Side-chain replacements in a minibinder against a glycosyltransferase-like domain

The starting design is a 94-residue minibinder that lays its first two helices, and the loops following them, against a glycosyltransferase subfamily 4-like N-terminal domain-containing protein. All structures and binding effects here are computational predictions, with no experimental measurement behind them.

Target sequence: MKILVVYRTEKDFVGKFVKNIAESLKKQGHEVDLVSRNEDLNFETLSSSMEGLKGFILKINEKENYDIIYTQDWSIAMPLLIPSKVLFEKHYCLFHDIEPSSKSKIFQKIVGNMLGNKLLVKTKELKEKFPKAIPSKNGLEVLDLKK

Starting design: DILDDIFDLLKDAKEAAKVDGFKDLVRRLRSVTIETVYISEDLDDEEIAEFKRRFREEIIDDDDDDDDEEDEETFRRASATRKFLKKNFGLKSQ

Folding the sequences together gives this model.
Amino acid sequence: MKILVVYRTEKDFVGKFVKNIAESLKKQGHEVDLVSRNEDLNFETLSSSMEGLKGFILKINEKENYDIIYTQDWSIAMPLLIPSKVLFEKHYCLFHDIEPSSKSKIFQKIVGNMLGNKLLVKTKELKEKFPKAIPSKNGLEVLDLKK
Amino acid sequence: DILDDIFDLLKDAKEAAKVDGFKDLVRRLRSVTIETVYISEDLDDEEIAEFKRRFREEIIDDDDDDDDEEDEETFRRASATRKFLKKNFGLKSQ
């Protein structure tokens, strides 16, 4: 499959985990494009991401025609919640952990509930908060959701 | 401000609803957002009242009575859920 993986930054533990997801997908024979919002695209705020990140993903998908668009955490998924129809069908998201702040907790809840069974969750605590989500300790179960 | 960012999302959704095929998704987003705000432990009653006031002013379209009824029903259900949770489980956002 051809997979676009989009995440916030390479500079934290989540970024390292996401790089390992991308490497594991490549080792299974998938084509993987890995893009960081901060380092590759330089969209540092939520406001700039709502148009900039969405526009980028729409444009690159028109060219590459991904089978899966795999976002990491709520802030990357949020610009795609109001999608083209095509992006909605391809969009899956992995939540890595419970968000720490009041603002991020509210948005995580909104985004997670909108995603439903297109949401994957890394921890048991996230599964308890998002019962419709698919457990995915290693982030690789996204392959099982695409038929 | 949490509310400002929520309303940025809702305004994007309002514009997207003009495209055929997105109206149901946008209705779901509005419903989910109302319900999530009303059960949030991090928002107090004053913030929720302000959310409702702004939602009516900035999001509800005067020209679409069907949306008004659907949103008002969602507000009624969300308010009832919040009261139930406060009474039985002690919401700690206040």

On binder helix 1, Ile2, Asp5 and Ile6 cover the target's Ser102, Lys103, Ile106 and Phe107, with Asp5 salt-bridged to Lys103. Further along, Leu9 meets target Met78, while Ala13 and Ala16 meet target Ile82. The binder's Phe22 rests on target residues 83 to 85. Helix 2 runs along the target's Met114, Asn113, Ile110 and Lys109, and the next loop returns to target Ile106 and Ser102.

Replacements are always in the binder. Each candidate is made from, and compared with, the baseline, meaning the best design so far.

1. With Ile2 to Tyr, Ala13 to Gly, Phe22 to Arg and Leu29 to Met, the candidate should bind less tightly than the baseline. It has no reliable pose, so its contacts are unknown. Glycine removes the methyl group that met target Ile82, and arginine brings positive charge near target Lys85. Either could contribute.

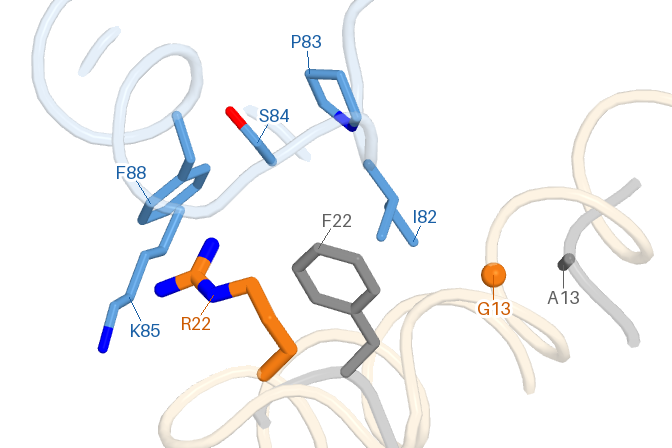
Phe22 to Arg and Ala13 to Gly near target Ile82, Pro83 and Lys85, with old side chains gray, new ones orange and target residues blue. Here and below, any dashes link polar atoms that lie close in one sampled model; some don't hold up in repeat predictions, and the text doesn't count them.

2. For Ile6 to Trp, Phe22 to Trp, Leu29 to Met and Asp42 to Glu, affinity is estimated to be far below the baseline's. The model cannot place this binder with confidence. Tryptophan may be too bulky where Ile6 met target Phe107, though the other replacements also alter contact residues.

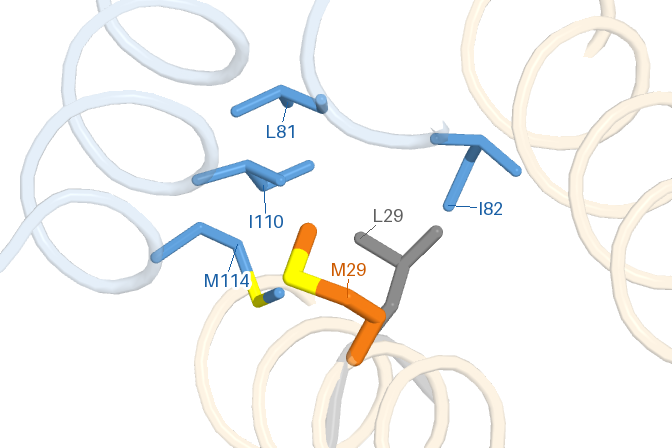
Leu29 to Met, laid onto the baseline pose, with target Leu81, Ile82, Ile110 and Met114.

3. If Phe22 to Tyr, Arg28 to Leu, Leu29 to Met and Val32 to Lys were made, binding would probably be severely compromised. No dependable complex emerges. A leucine side chain cannot supply Arg28's hydrogen bond to the backbone of target Asn113, and lysine puts a charge where Val32 lay against target Met114.

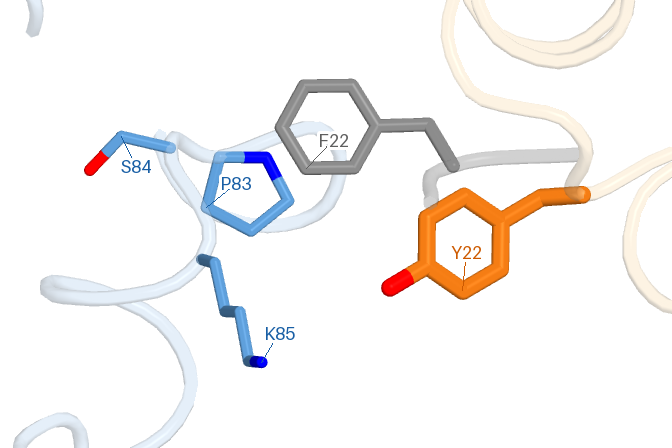
Phe22 to Tyr, laid onto the baseline pose, with target Pro83, Ser84 and Lys85.

4. The predicted effect of Leu9 to Ile, Asp12 to Phe, Ala16 to Met and Asp42 to Met is a large reduction in binding. The docking is uncertain. Larger side chains may crowd helix 1 where Asp12 grazed target Met50 and Ala16 sat against target Ile82.

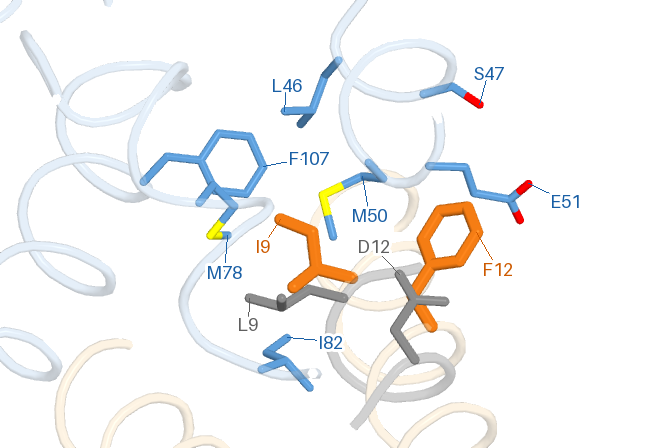
Leu9 to Ile and Asp12 to Phe, with target Met50, Met78, Ile82 and Phe107.

5. The computed outcome of Leu9 to Arg with Phe22 to Tyr is a large loss in target engagement. No trustworthy pose is found. Tyrosine adds only a hydroxyl, whereas arginine swaps a hydrophobic contact with target Met78 for a charge that is costly to bury. That makes position 9 the likelier cause.

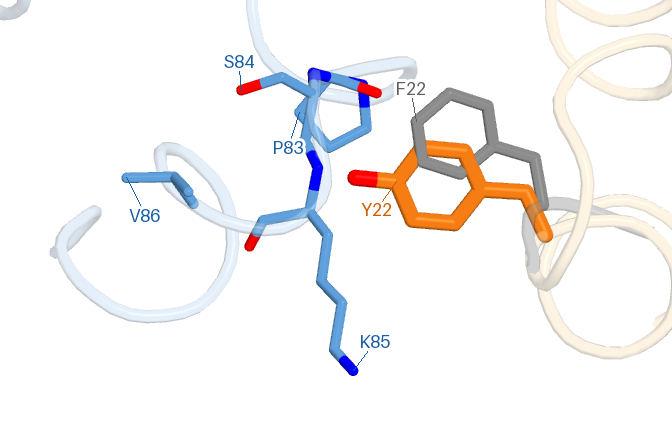
Phe22 to Tyr, laid onto the baseline pose, with target residues Pro83 through Val86.

6. For Leu9 to Ala, Asp12 to Ser, Leu29 to Gln and Ser40 to Asp, the predicted call on binding is strongly unfavorable. The binder's position is unresolved. Alanine shortens the reach toward target Met78, and glutamine puts an amide where Leu29 spanned target Ile82 and Met114. Both plausibly weaken the hydrophobic center of the interface.

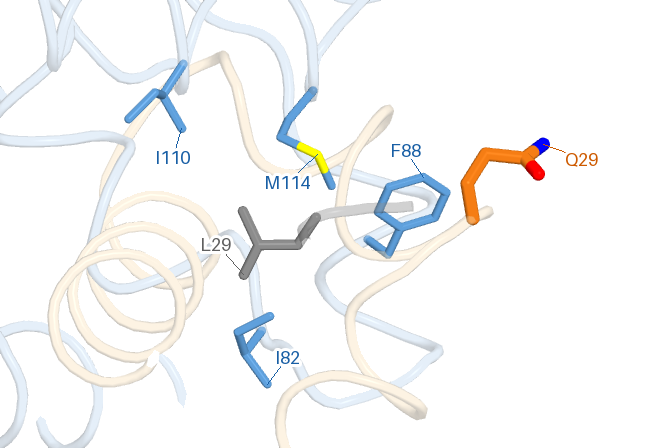
Leu29 to Gln, laid onto the baseline pose, with target Ile82, Phe88, Ile110 and Met114.

7. With Leu9 to Phe and Asp42 to Ser, the candidate is expected to bind less tightly than the baseline. Phenylalanine offers more nonpolar surface near target Met78, while serine shortens and neutralizes the side chain beside target Ser102. The pose is too uncertain to show which matters.

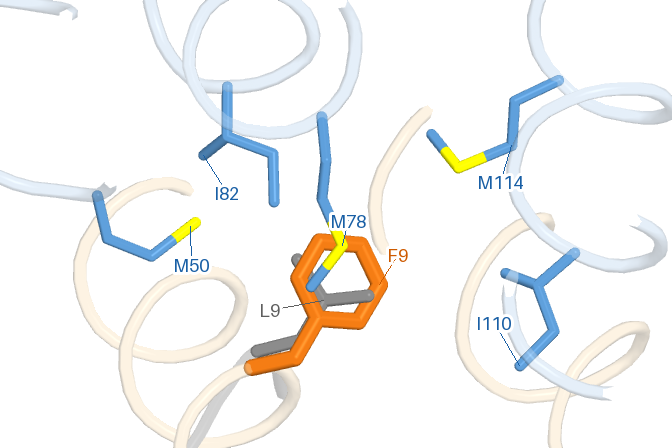
Leu9 to Phe, with target Met50, Met78, Ile82, Ile110 and Met114.

8. For Ile2 to Tyr with Leu43 to Met, affinity is estimated to be lower than the baseline's. Both original residues touched target Ile106, and Ile2 also met target Ser102 and Lys103. A broad ring and a flexible methionine may fit this spot less well, but there is no reliable pose to check.

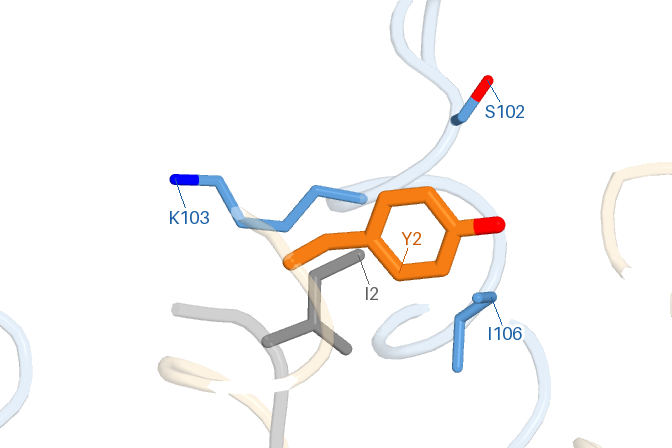
Ile2 to Tyr, with target Ser102, Lys103 and Ile106.

9. If Asp5 to Glu, Ala13 to Val, Leu29 to Val and Val32 to Ala were made, binding would probably suffer greatly. The model settles on no clear arrangement. Glutamate keeps the charge that paired with target Lys103, so suspicion falls more on the shortened side chains at 29 and 32, which both covered target Met114.

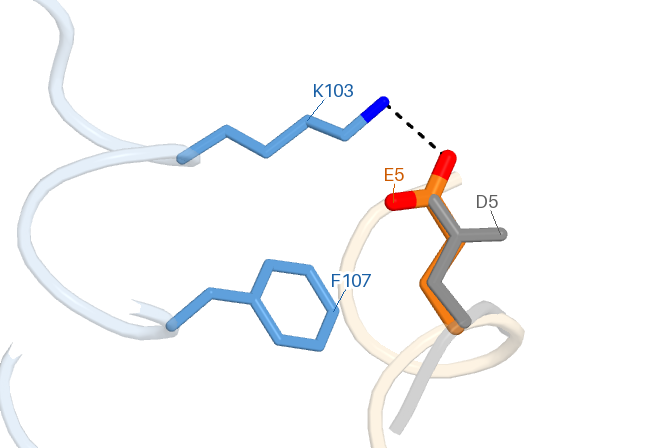
Asp5 to Glu, with target Lys103 and Phe107.

10. The predicted effect of Leu9 to Phe with Asp20 to Tyr is an improvement in binding, and this candidate becomes the baseline. Leu9 reached only target Met78, whereas Phe9 lies among target Met50, Met78, Leu81 and Phe107. Tyr20 brushes target Lys54 and Pro83, where aspartate had no steady contact. Target Ile82 gains the binder's Val26 and loses Ala13. The ring at 9 appears to fill a hydrophobic hollow, but it also featured in candidate 7, so its benefit may depend on having Tyr20 or keeping Asp42.

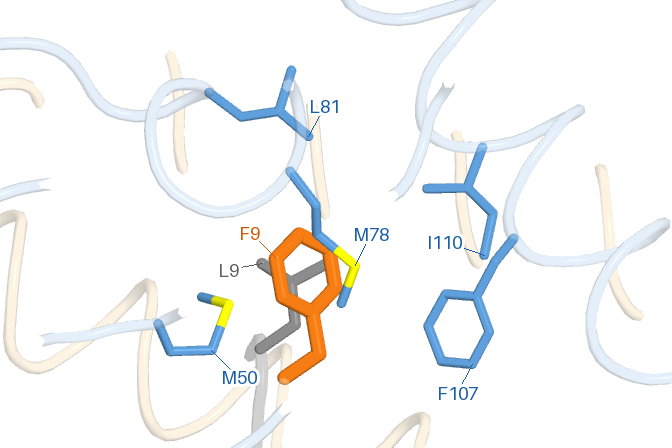
Leu9 to Phe, with target Met50, Met78, Leu81, Phe107 and Ile110.

11. The computed outcome of Phe22 to Gln is a large improvement in engagement, and the replacement is carried forward. Phe22 lay across target Ile82, Pro83, Ser84 and Lys85. Gln22 gives up that packing for a hydrogen bond to the backbone of Pro83, and the binder's Tyr20 now settles against that proline. As the only replacement, glutamine earns the credit. A slim polar side chain may suit this loop's available backbone and leave room for Tyr20.

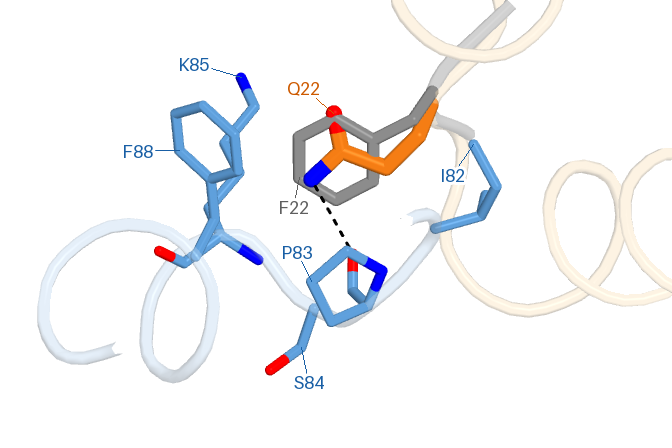
Phe22 to Gln, with target Ile82, Pro83, Ser84, Lys85 and Phe88.

12. For Ala17 to Gly, Val32 to Ile, Ile39 to Thr and Lys52 to Arg, the predicted call on binding is favorable, and all four enter the baseline. Ile32 meets the same target residues as valine, Ile110, Asn113 and Met114, and may fill the space more fully. Position 17 still only grazes target Ile82, and positions 39 and 52 make no steady contact before or after. The contacts do not reveal the source of the gain.

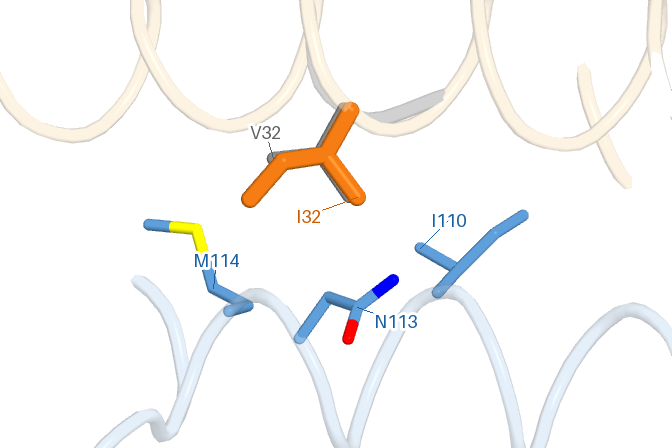
Val32 to Ile, with target Ile110, Asn113 and Met114.

13. With Ile2 to Val, Asp12 to Asn, Gly17 to His and Thr33 to Asn, the candidate should bind much less tightly than the baseline. It cannot be placed reliably. Valine trims the side chain that met target Lys103 and Ile106, and asparagine is more polar than the threonine that lay on target Ile110. Poorer nonpolar cover is one possible explanation.

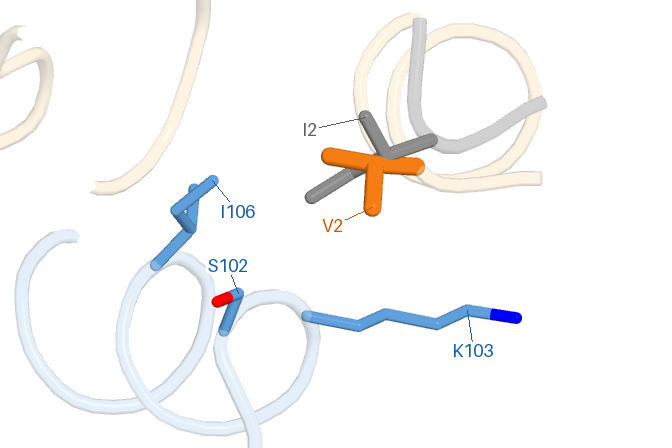
Ile2 to Val, with target Ser102, Lys103 and Ile106.

14. For Asp5 to Gln, Gln22 to Tyr, Val26 to Leu and Gln94 to Trp, affinity is estimated to be far lower than the baseline's. Gln5 trades the salt bridge with target Lys103 for a hydrogen bond. Tyr22 loses the bond to target Pro83, but bonds to the backbone of target Ser84 and Lys85 and packs against Ile82 and Ser84. Leu26 stays on target Ile82, joined by the binder's Leu25, and Trp94 reaches target Lys109. The added contacts evidently do not compensate, perhaps because the charge pair or glutamine's fit matters more.

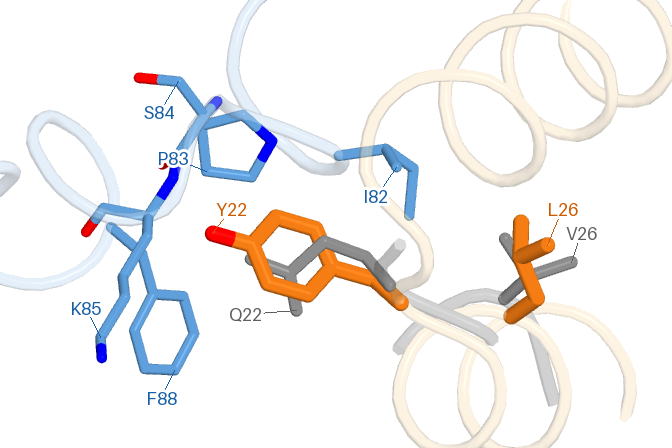
Gln22 to Tyr and Val26 to Leu, with target Ile82, Pro83, Ser84, Lys85 and Phe88.

15. If Asp5 to Leu, Phe9 to Asp, Arg28 to Phe and Asp42 to Ser were made, binding would probably be badly impaired. No credible pose results. Aspartate puts a charge where Phe9 sat among target Met50, Met78 and Leu81. Also replaced are the polar partners of target Lys103, Ser102 and the Asn113 and Met114 backbone, so several causes are plausible.

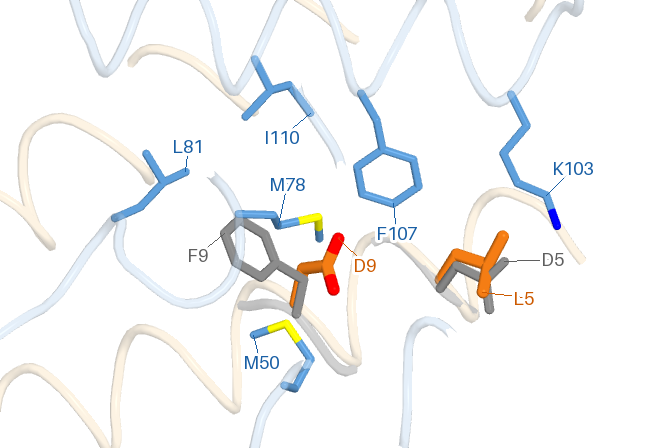
Phe9 to Asp and Asp5 to Leu, laid onto the baseline pose, with target Met50, Met78, Leu81, Lys103 and Phe107.

16. The predicted effect of Ala16 to Glu, Gln22 to Ile, Ile32 to Thr and Ser40 to Asn is a steep reduction in binding. The complex is poorly defined. Isoleucine lacks the amide for bonding to target Pro83, while glutamate and threonine bring polarity toward target Ile82 and Ile110, respectively. Each looks like a chemical mismatch.

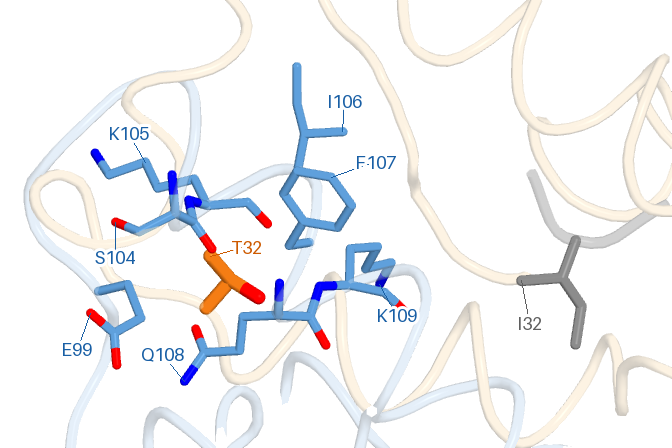
Ile32 to Thr, laid onto the baseline pose, with target Lys105, Ile106, Phe107 and Lys109.

17. The computed outcome of Ile2 to Leu, Tyr20 to Val, Leu25 to His and Leu29 to Gln is a heavy loss of engagement. No firm pose appears. The ring that rested on target Pro83 and Ser84 is gone, and both leucines that met target Met114 turn polar. That probably undermines the central packing.

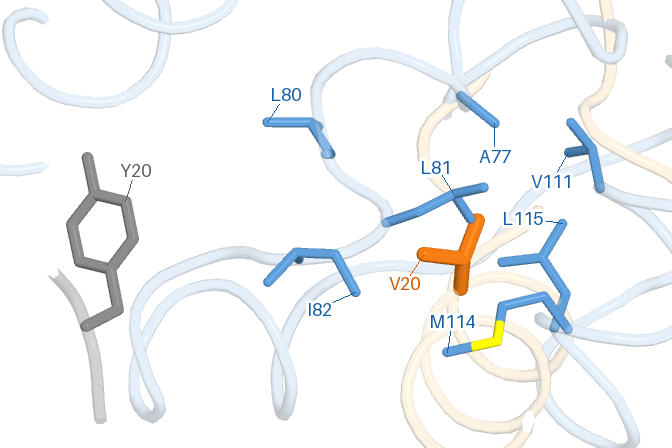
Tyr20 to Val, laid onto the baseline pose, with target Leu81, Ile82, Met114 and Leu115.

18. For Gly17 to Asn, Leu25 to Met, Arg28 to Glu and Leu29 to Arg, the predicted call on binding is strongly unfavorable. The binder's placement is in doubt. Glutamate cannot donate hydrogen bonds as Arg28 did to the backbone of target Asn113 and Met114, and Arg29 would likely bury a charge between target Ile82 and Met114.

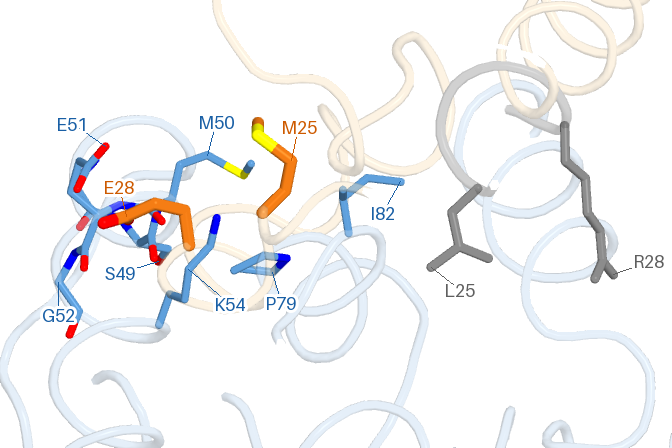
Arg28 to Glu and Leu25 to Met, laid onto the baseline pose, with target Met50, Glu51, Lys54 and Ile82.

The best design overall is candidate 12, which has a confidently modelled interface and is predicted to bind far better than the start. It carries Leu9 to Phe, Ala17 to Gly, Asp20 to Tyr, Phe22 to Gln, Val32 to Ile, Ile39 to Thr and Lys52 to Arg.

Final design: DILDDIFDFLKDAKEAGKVYGQKDLVRRLRSITIETVYTSEDLDDEEIAEFRRRFREEIIDDDDDDDDEEDEETFRRASATRKFLKKNFGLKSQ

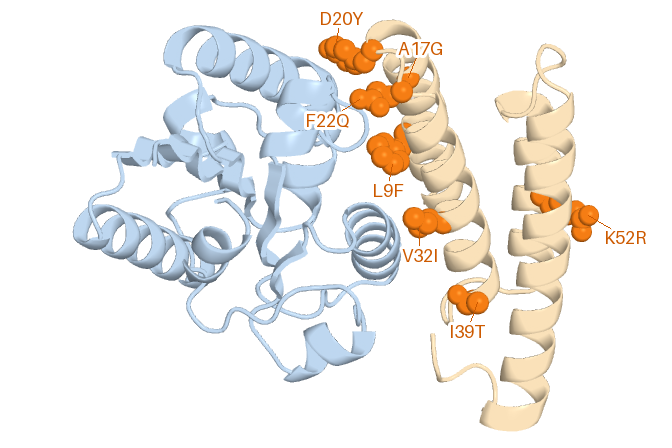
The whole final complex, with the target pale blue, the binder pale orange and side chains that differ from the start as orange spheres.

The predictions favor a binder that covers this target's hydrophobic surface with well-fitted nonpolar side chains. Phe9 sits against target Met50, Met78 and Leu81. Ala16, Val26 and Leu29 surround target Ile82, while Leu25, Leu29 and Ile32 cover target Met114. Ile2 and Leu43 meet target Ile106, Ile6 meets target Phe107, and the ring of Tyr20 rests on target Pro83 and Ser84.

Around this core, the models favor specific polar partners. The clearest is Gln22, bonded to the backbone of target Pro83, and it is the only replacement tried alone. The best design also keeps Asp5 paired with target Lys103, Arg28 bonded to the backbone of target Asn113 and Met114, and Asp42 bonded to target Ser102.

The predictions argue against a large aromatic at 22, small or charged residues at 9, and shorter or polar side chains at 29 and 32. Every candidate that replaced Ile2, Asp5, Arg28, Leu29 or Asp42 fared worse, although always with other replacements present. The predictions therefore favor keeping those residues, without showing that each is indispensable.